Researcher: The target is a carboxypeptidase regulatory-like domain-containing protein from Acinetobacter johnsonii: MTDYAGFPELKKHFKIGYVRFVVNSTYHGSGAIDGDITKEMVNYANAKICVFDRINRALIWEFSPNTDGRYSVRNINPNREYFILAFDNAREYNAVIEDMVKPYDLLQ

The starting binder is an antibody Fv: VH: QVQLVQSGAEVKKPGSSVKVSCKASGGTFDDYAYIWVRQAPGQGLEWMGRILPEYDHTNYAQKFQGRVTITADKSTTTAYMELSSLRSEDTAVYYCARHDLSYPGDPADDWGQGTLVTVSS VL: DIQMTQSPSTLSASVGDRVTITCRASQSIGYYLAWYQQKPGKAPKLLIYKAYRLQSGVPSRFSGSGSGTEFTLTISSLQPDDFATYYCQQNYKPPYTFGQGTKLEIK

Backbone model:
Amino acid sequence: MTDYAGFPELKKHFKIGYVRFVVNSTYHGSGAIDGDITKEMVNYANAKICVFDRINRALIWEFSPNTDGRYSVRNINPNREYFILAFDNAREYNAVIEDMVKPYDLLQ
Amino acid sequence: QVQLVQSGAEVKKPGSSVKVSCKASGGTFDDYAYIWVRQAPGQGLEWMGRILPEYDHTNYAQKFQGRVTITADKSTTTAYMELSSLRSEDTAVYYCARHDLSYPGDPADDWGQGTLVTVSS
Amino acid sequence: DIQMTQSPSTLSASVGDRVTITCRASQSIGYYLAWYQQKPGKAPKLLIYKAYRLQSGVPSRFSGSGSGTEFTLTISSLQPDDFATYYCQQNYKPPYTFGQGTKLEIK
Repeated sequence: MTDYAGFPELKKHFKIGYVRFVVNSTYHGSGAIDGDITKEMVNYANAKICVFDRINRALIWEFSPNTDGRYSVRNINPNREYFILAFDNAREYNAVIEDMVKPYDLLQ
Repeated sequence: QVQLVQSGAEVKKPGSSVKVSCKASGGTFDDYAYIWVRQAPGQGLEWMGRILPEYDHTNYAQKFQGRVTITADKSTTTAYMELSSLRSEDTAVYYCARHDLSYPGDPADDWGQGTLVTVSS
Repeated sequence: DIQMTQSPSTLSASVGDRVTITCRASQSIGYYLAWYQQKPGKAPKLLIYKAYRLQSGVPSRFSGSGSGTEFTLTISSLQPDDFATYYCQQNYKPPYTFGQGTKLEIK
């Protein structure tokens, strides 16, 4: 079974700590989102990151940040807005949300 | 270890063109943005343009629009910058640089050694 | 185009000093700001990215701060190896312009 519904070439763009693409053509494009997770002002990797469509609240992708606490999503549709939740796997801190995320367009 | 190797120094006459090569090693060629930056003697760094080979997409600084052409050859893992209609003001060291598009908002962290282009009559 | 203005243009300091270099953008660039160090005859070396993140292999005496339009590079205790020219660069939108540079000299 592919990691992404019906889009086999999408697997080749997935890397640890970041996503090069998204699961369907609605969310595919030239955009990118990057960020980092911190805990007590230090970069923190023991987290789960979830990217949602802001309008319909559908989960698009769930992944872990890189070992240095950084994450990215590339080849996401830049003409849509998203929100991102980050969860502490250690359950020591509440989840963090970033709302109204508009991707940086790589082709601008 | 050097990941970007540029072609050697060149001396050019005004009105001619120069094409500088930048051979990349390490990583997958299409996973990077390739950037050209120049520095005139005693002056600061000047961003010229970039190419995203995966998307076959270029951006040029307005100052160079119409005179600069940046290309990439995936089969040789080489980026090129060609500057035409050369003037004495184009005398500079030309750097290629790159950054991994896994972090698309990152600056260039891998730089070539620079190529001195001297434009004199 | 986004203009990047550095100050001061030249800074004289002694080993052990705390030095601060500032960079101002003509419009908000969020955290998309990098700092480079360059020594004569050498390519620029990345020190700081995303305004505050230390590049691998860069000594912890270097730090960056700021967001939006005003940014600072700080060297907490100047070492002999730190005498160089420093550039900021915005990475927000093309053209990805540099500041004019700050030359850090031995007093």

How does it sit?

Modeller: Structures and outcomes alike are computed, without experimental confirmation. H: and L: mark the binder's heavy and light chains, each numbered sequentially; unprefixed residues are the target's. CDR-H2 meets Arg74, Asn75 and the tail from Leu106 to Gln108. CDR-H3 lies across the strands carrying Ala32, Arg70 and Ser72. CDR-L2 pairs with Asp34 and Asp36, while CDR-L3 reaches Tyr104 and Gln108.

Researcher: What would you anticipate for binding with H:R50N/H:E54D?

Modeller: A large predicted decline. H:Arg50 hydrogen-bonds to the Leu106 backbone, and H:Glu54 forms a salt bridge with Arg74. Shorter replacements may not reach, but the variant cannot be placed reliably.

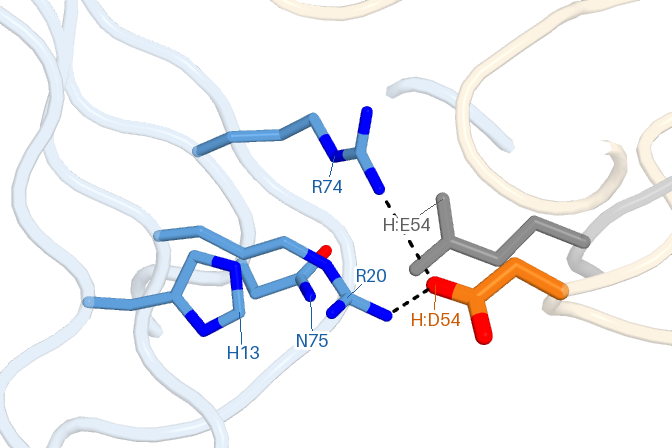
H:E54D near Arg74 and Asn75, with the old side chain gray, the new orange and target residues blue. In every panel, a dashed line is a polar contact in that particular model; the text goes by what most predictions agree on, which may be fewer bonds.

Researcher: Would H:Y103F count as affinity-maturing?

Modeller: No, predicted affinity stays about flat. Removing the hydroxyl costs a hydrogen bond to Asn66, but the ring rests against Tyr18, Asp34, Arg70 and Ser72, perhaps compensating. The starting design remains the baseline.

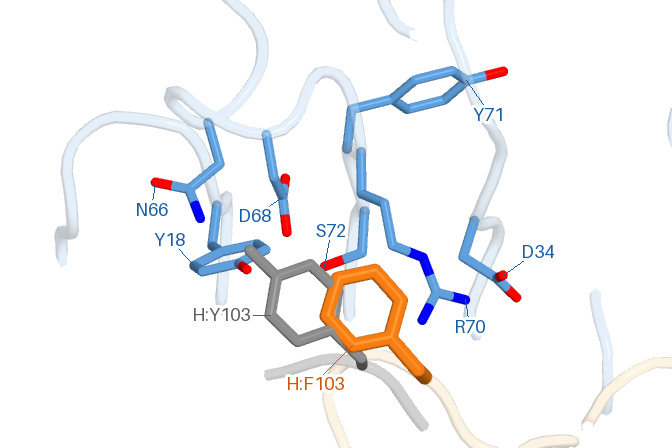
H:Y103F among Asp34, Asn66, Arg70 and Ser72.

Researcher: So if I introduce H:S102N, does binding go down?

Modeller: No, predicted binding goes up, and this becomes the baseline. Asparagine keeps serine's backbone hydrogen bond to Ser72 and trades contact with Tyr18 for packing and a hydrogen bond with Arg74. Its longer amide plausibly suits arginine's hydrogen-bond donors.

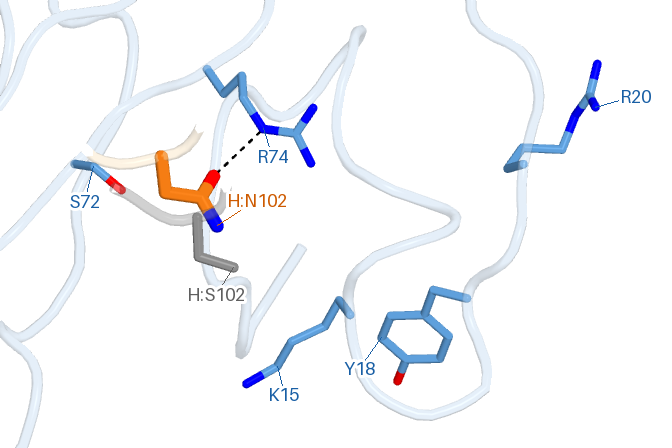
H:S102N beside Tyr18, Ser72 and Arg74.

Researcher: What should I expect from H:G105R/L:Y96F?

Modeller: A predicted improvement, so both mutations carry forward. H:Arg105 lies against Tyr104, which glycine only grazed, while L:Phe96 gives up tyrosine's hydrogen bond to it. Elsewhere, H:Leu101 gains contact with Leu106, and H:Asp106 no longer crowds the like-charged Asp34. Better packing may outweigh the lost bond, but neither mutation is isolated.

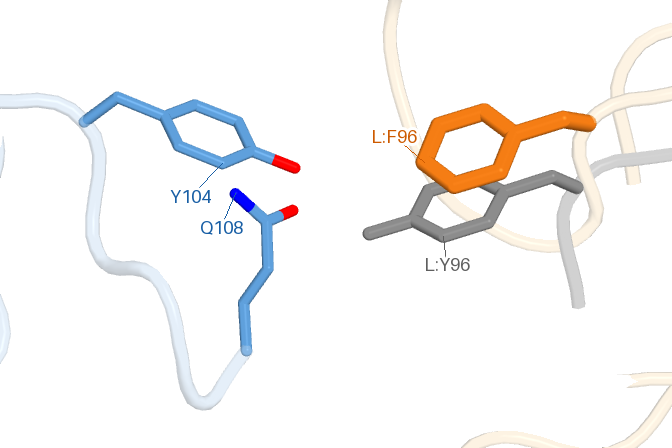
L:Y96F with Tyr104 and Gln108.

Researcher: Does H:E54W/H:L101D mature affinity?

Modeller: No, it sharply erodes predicted affinity. Tryptophan abandons glutamate's bonds to Arg74 and Asn75, settling against Glu9 and Lys12. H:Asp101 forms a salt bridge with Arg74 but lacks leucine's contact with Leu106. Relocating the acid apparently cannot replace the original arrangement.

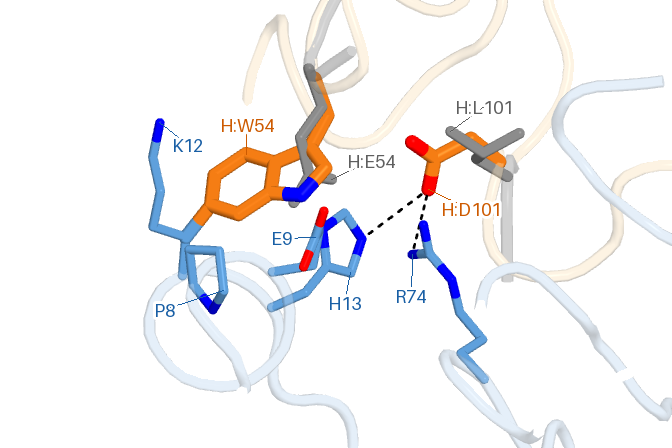
H:E54W/H:L101D near Glu9, Lys12 and Arg74, with the old binder overlaid on the new pose.

Researcher: If I introduce H:Y103M/H:R105G, does binding fall?

Modeller: Yes, it is predicted to drop. Methionine keeps only Arg70 of tyrosine's four partners, and glycine surrenders the packing against Tyr104. H:Asp106 also approaches Asp34 again. Either mutation could be responsible.

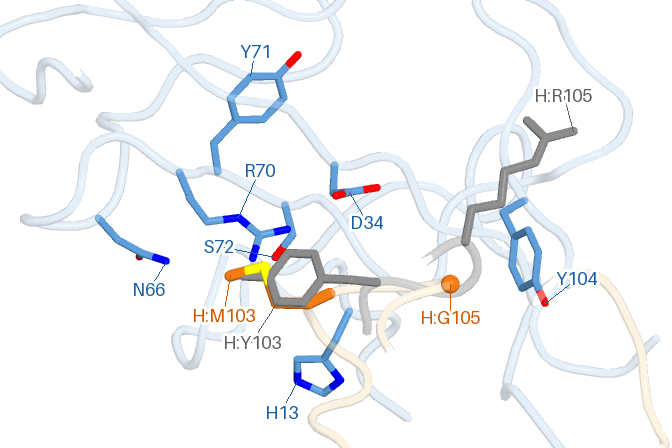
H:Y103M/H:R105G with Asp34, Arg70 and Tyr104.

Researcher: What outcome would you anticipate for L:Y92R?

Modeller: Essentially no predicted change, so it is not kept. Tyrosine and arginine both merely brush Tyr104, presumably leaving little to gain or lose.

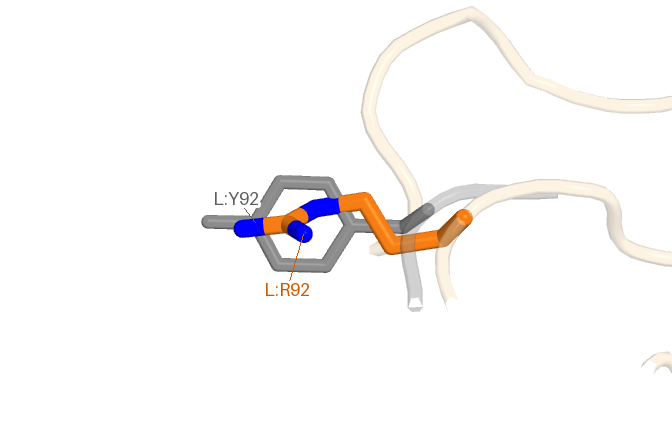
L:Y92R, with no target residue close enough to draw.

Researcher: Is H:D106N an affinity-maturing mutation?

Modeller: No, modelled affinity declines. Aspartate forms a salt bridge with Arg70, whereas the similarly sized, neutral asparagine hardly meets it. That suggests the charge matters.

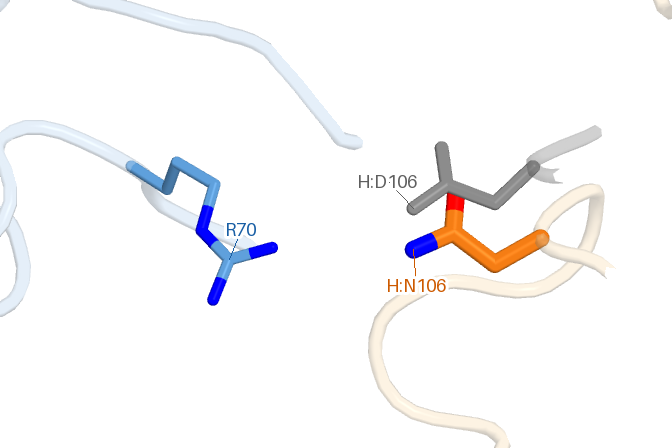
H:D106N beside Arg70.

Researcher: Does binding go down with H:Y103E/H:D106S?

Modeller: Yes, predicted binding drops, and the pose shifts. Glutamate loses tyrosine's contacts and only skims Phe14, while serine finds no lasting partner to replace Arg70. Removing both grips on Arg70 may let the binder slide.

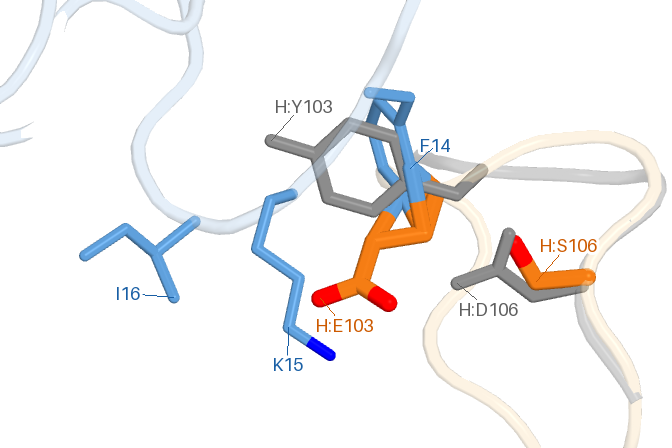
H:Y103E/H:D106S near Phe14, Lys15 and Ile16, with the old binder overlaid on the new pose.

Researcher: How would you expect H:R105Y/L:Y49W to affect binding?

Modeller: Hardly at all in the prediction, so the baseline stands. Tyrosine contacts Tyr104 as arginine does, hinting that bulk matters more than charge there. The framework tryptophan meets Arg70 more fully than its predecessor, but H:Leu101 loses Leu106.

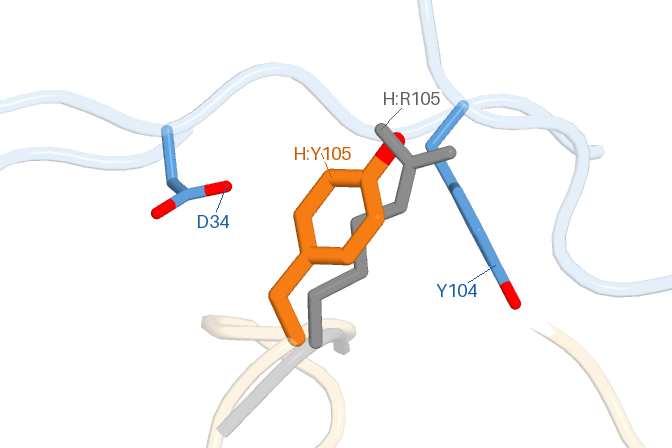
H:R105Y with Asp34 and Tyr104.

Researcher: Would H:Y55F/H:Y103E mature affinity?

Modeller: No, computed affinity falls steeply. H:Phe55 touches Ser30 and Leu107 but loses tyrosine's hydrogen bonds to Arg74 and Asn75 and its contact with Leu106. H:Glu103 bonds to Tyr18 and Arg70, giving up the ring's contacts with Asp34 and Ser72. Its new salt bridge seemingly cannot cover the combined losses.

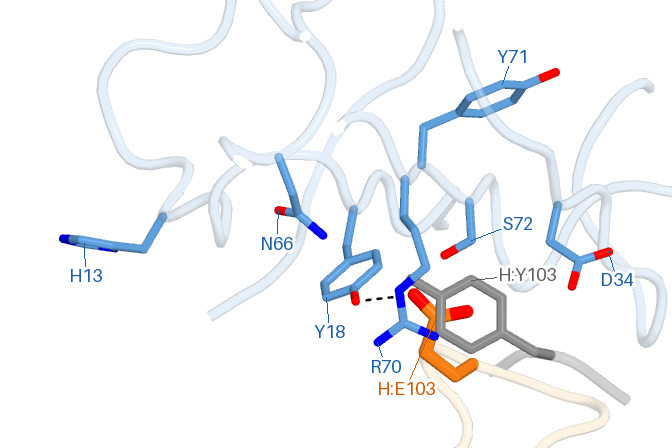
H:Y103E among Tyr18, Asp34, Arg70 and Ser72.

Researcher: If I make H:N102S/H:R105Y, does binding weaken?

Modeller: Yes, it is predicted to weaken. Serine bonds to Gly17 and Ser72 but lacks asparagine's hydrogen bond to Arg74, while H:Tyr105 preserves the Tyr104 contact. The earlier trial of H:S102N alone makes its reversal the likelier cause.

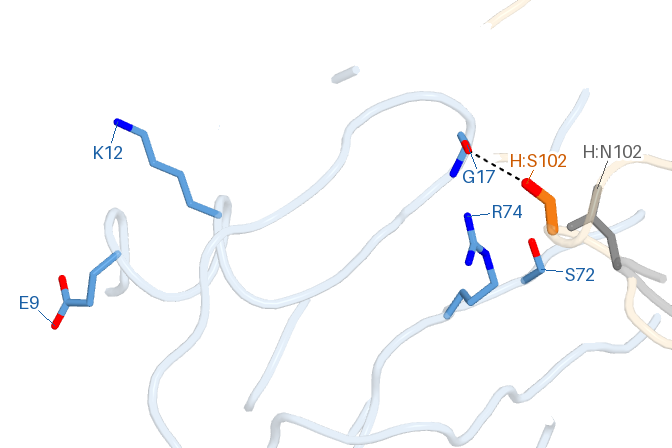
H:N102S near Gly17, Ser72 and Arg74.

Researcher: What do you anticipate from H:L101Y/H:P104M?

Modeller: A large decline in predicted binding. H:Tyr101 keeps leucine's partners and adds a hydrogen bond to Arg74, while H:Tyr55 loses its own. H:Met104 exchanges proline's Leu106 contact for Asp34. These contacts do not explain so large a fall; crowding or lost loop rigidity might.

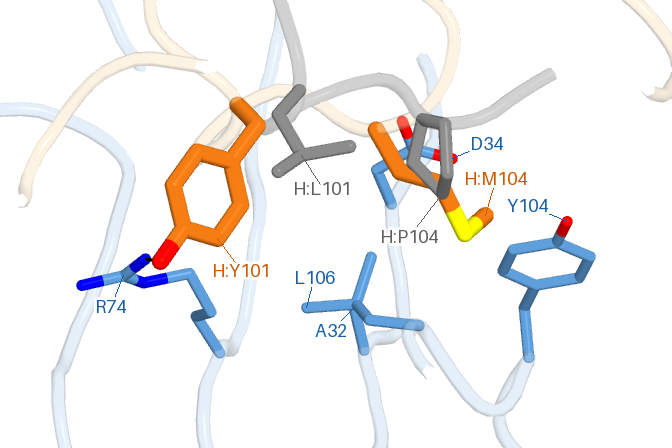
H:L101Y/H:P104M with Ala32, Asp34, Arg74 and Leu106.

Researcher: Would you call L:K50Y/L:K93N affinity-maturing?

Modeller: No, predicted affinity stays level, and neither is kept. Replacing L:Lys50 removes salt bridges to Asp34 and Asp36, but also a positive charge near Arg70; the tyrosine has no stable partner. L:Asn93 turns a glancing Gln108 contact into a hydrogen bond. These effects may cancel.

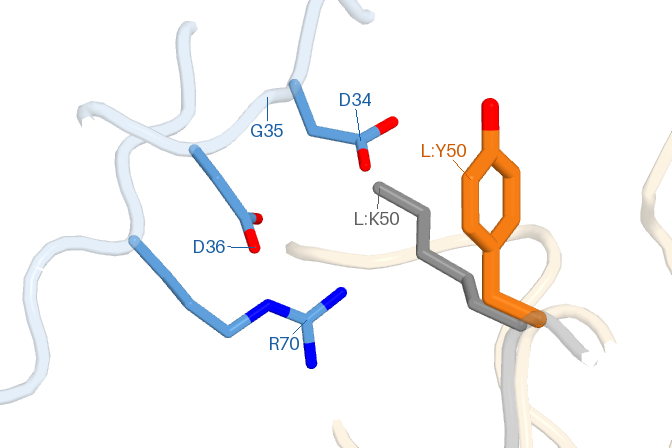
L:K50Y near Asp34, Asp36 and Arg70.

Researcher: With H:Y103F/L:Y92D, does binding go down?

Modeller: No, predicted binding rises, and both join the baseline. H:Phe103 loses the Asn66 bond but adds Tyr71 to the ring's packing. L:Asp92 makes a backbone hydrogen bond with Tyr104, which tyrosine scarcely reached. H:Y103F alone was neutral in the starting design, so the gain may come from L:Y92D, the pairing or the changed background.

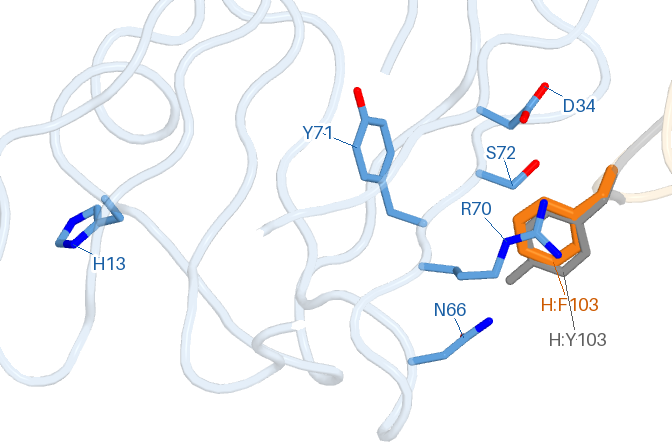
H:Y103F among Asp34, Arg70, Tyr71 and Ser72.

Researcher: What would you expect of L:R53K/L:N91V?

Modeller: Essentially unchanged predicted binding, so the baseline stays. Lysine preserves arginine's salt bridge to Asp36, and neither asparagine nor valine at L:91 consistently touches the target. New salt bridges elsewhere, to Lys15 and Arg20, bring no evident benefit.

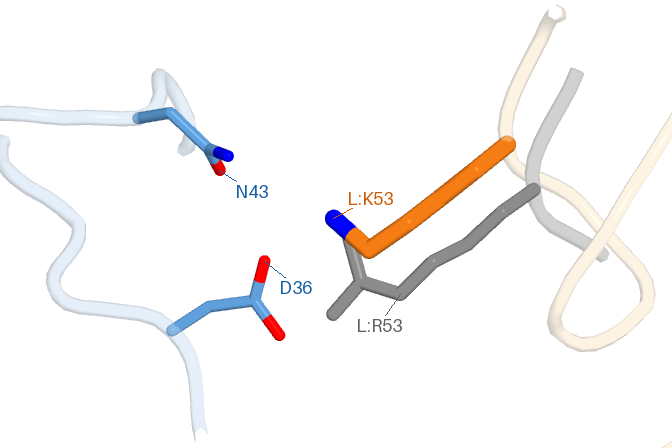
L:R53K beside Asp36 and Asn43.

Researcher: Which design is best overall?

Modeller: The one carrying H:S102N/H:Y103F/H:G105R/L:Y92D/L:Y96F. It is predicted to bind far better than the start, with a confidently modelled interface: VH: QVQLVQSGAEVKKPGSSVKVSCKASGGTFDDYAYIWVRQAPGQGLEWMGRILPEYDHTNYAQKFQGRVTITADKSTTTAYMELSSLRSEDTAVYYCARHDLNFPRDPADDWGQGTLVTVSS VL: DIQMTQSPSTLSASVGDRVTITCRASQSIGYYLAWYQQKPGKAPKLLIYKAYRLQSGVPSRFSGSGSGTEFTLTISSLQPDDFATYYCQQNDKPPFTFGQGTKLEIK

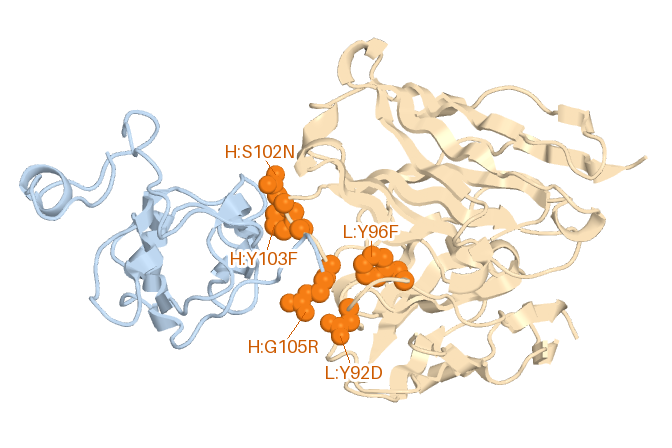
The final complex, with the target pale blue, the binder pale orange and changed side chains as orange spheres.

Researcher: What does this target want from a binder?

Modeller: The predictions favor a CDR-H3 that holds both Arg70 and Arg74: an amide at H:102 for Arg74, an aromatic ring at H:103 against Arg70 and its neighbors, and an acid at H:106 for the Arg70 salt bridge. Around Tyr104, they favor a large side chain at H:105, along with L:Asp92 and L:Phe96, though each arrived in a paired mutation.

They also favor keeping H:Arg50, H:Glu54 and H:Tyr55 bonded to the Leu106 backbone, Arg74 and Asn75, and the nonpolar H:Leu101 and H:Pro104 against Leu106, again on evidence from pairs. The light-chain positions tried appear more tolerant. The changes to avoid, by these predictions, are neutralizing H:106, removing the ring at H:103, and trading established packing for a new salt bridge.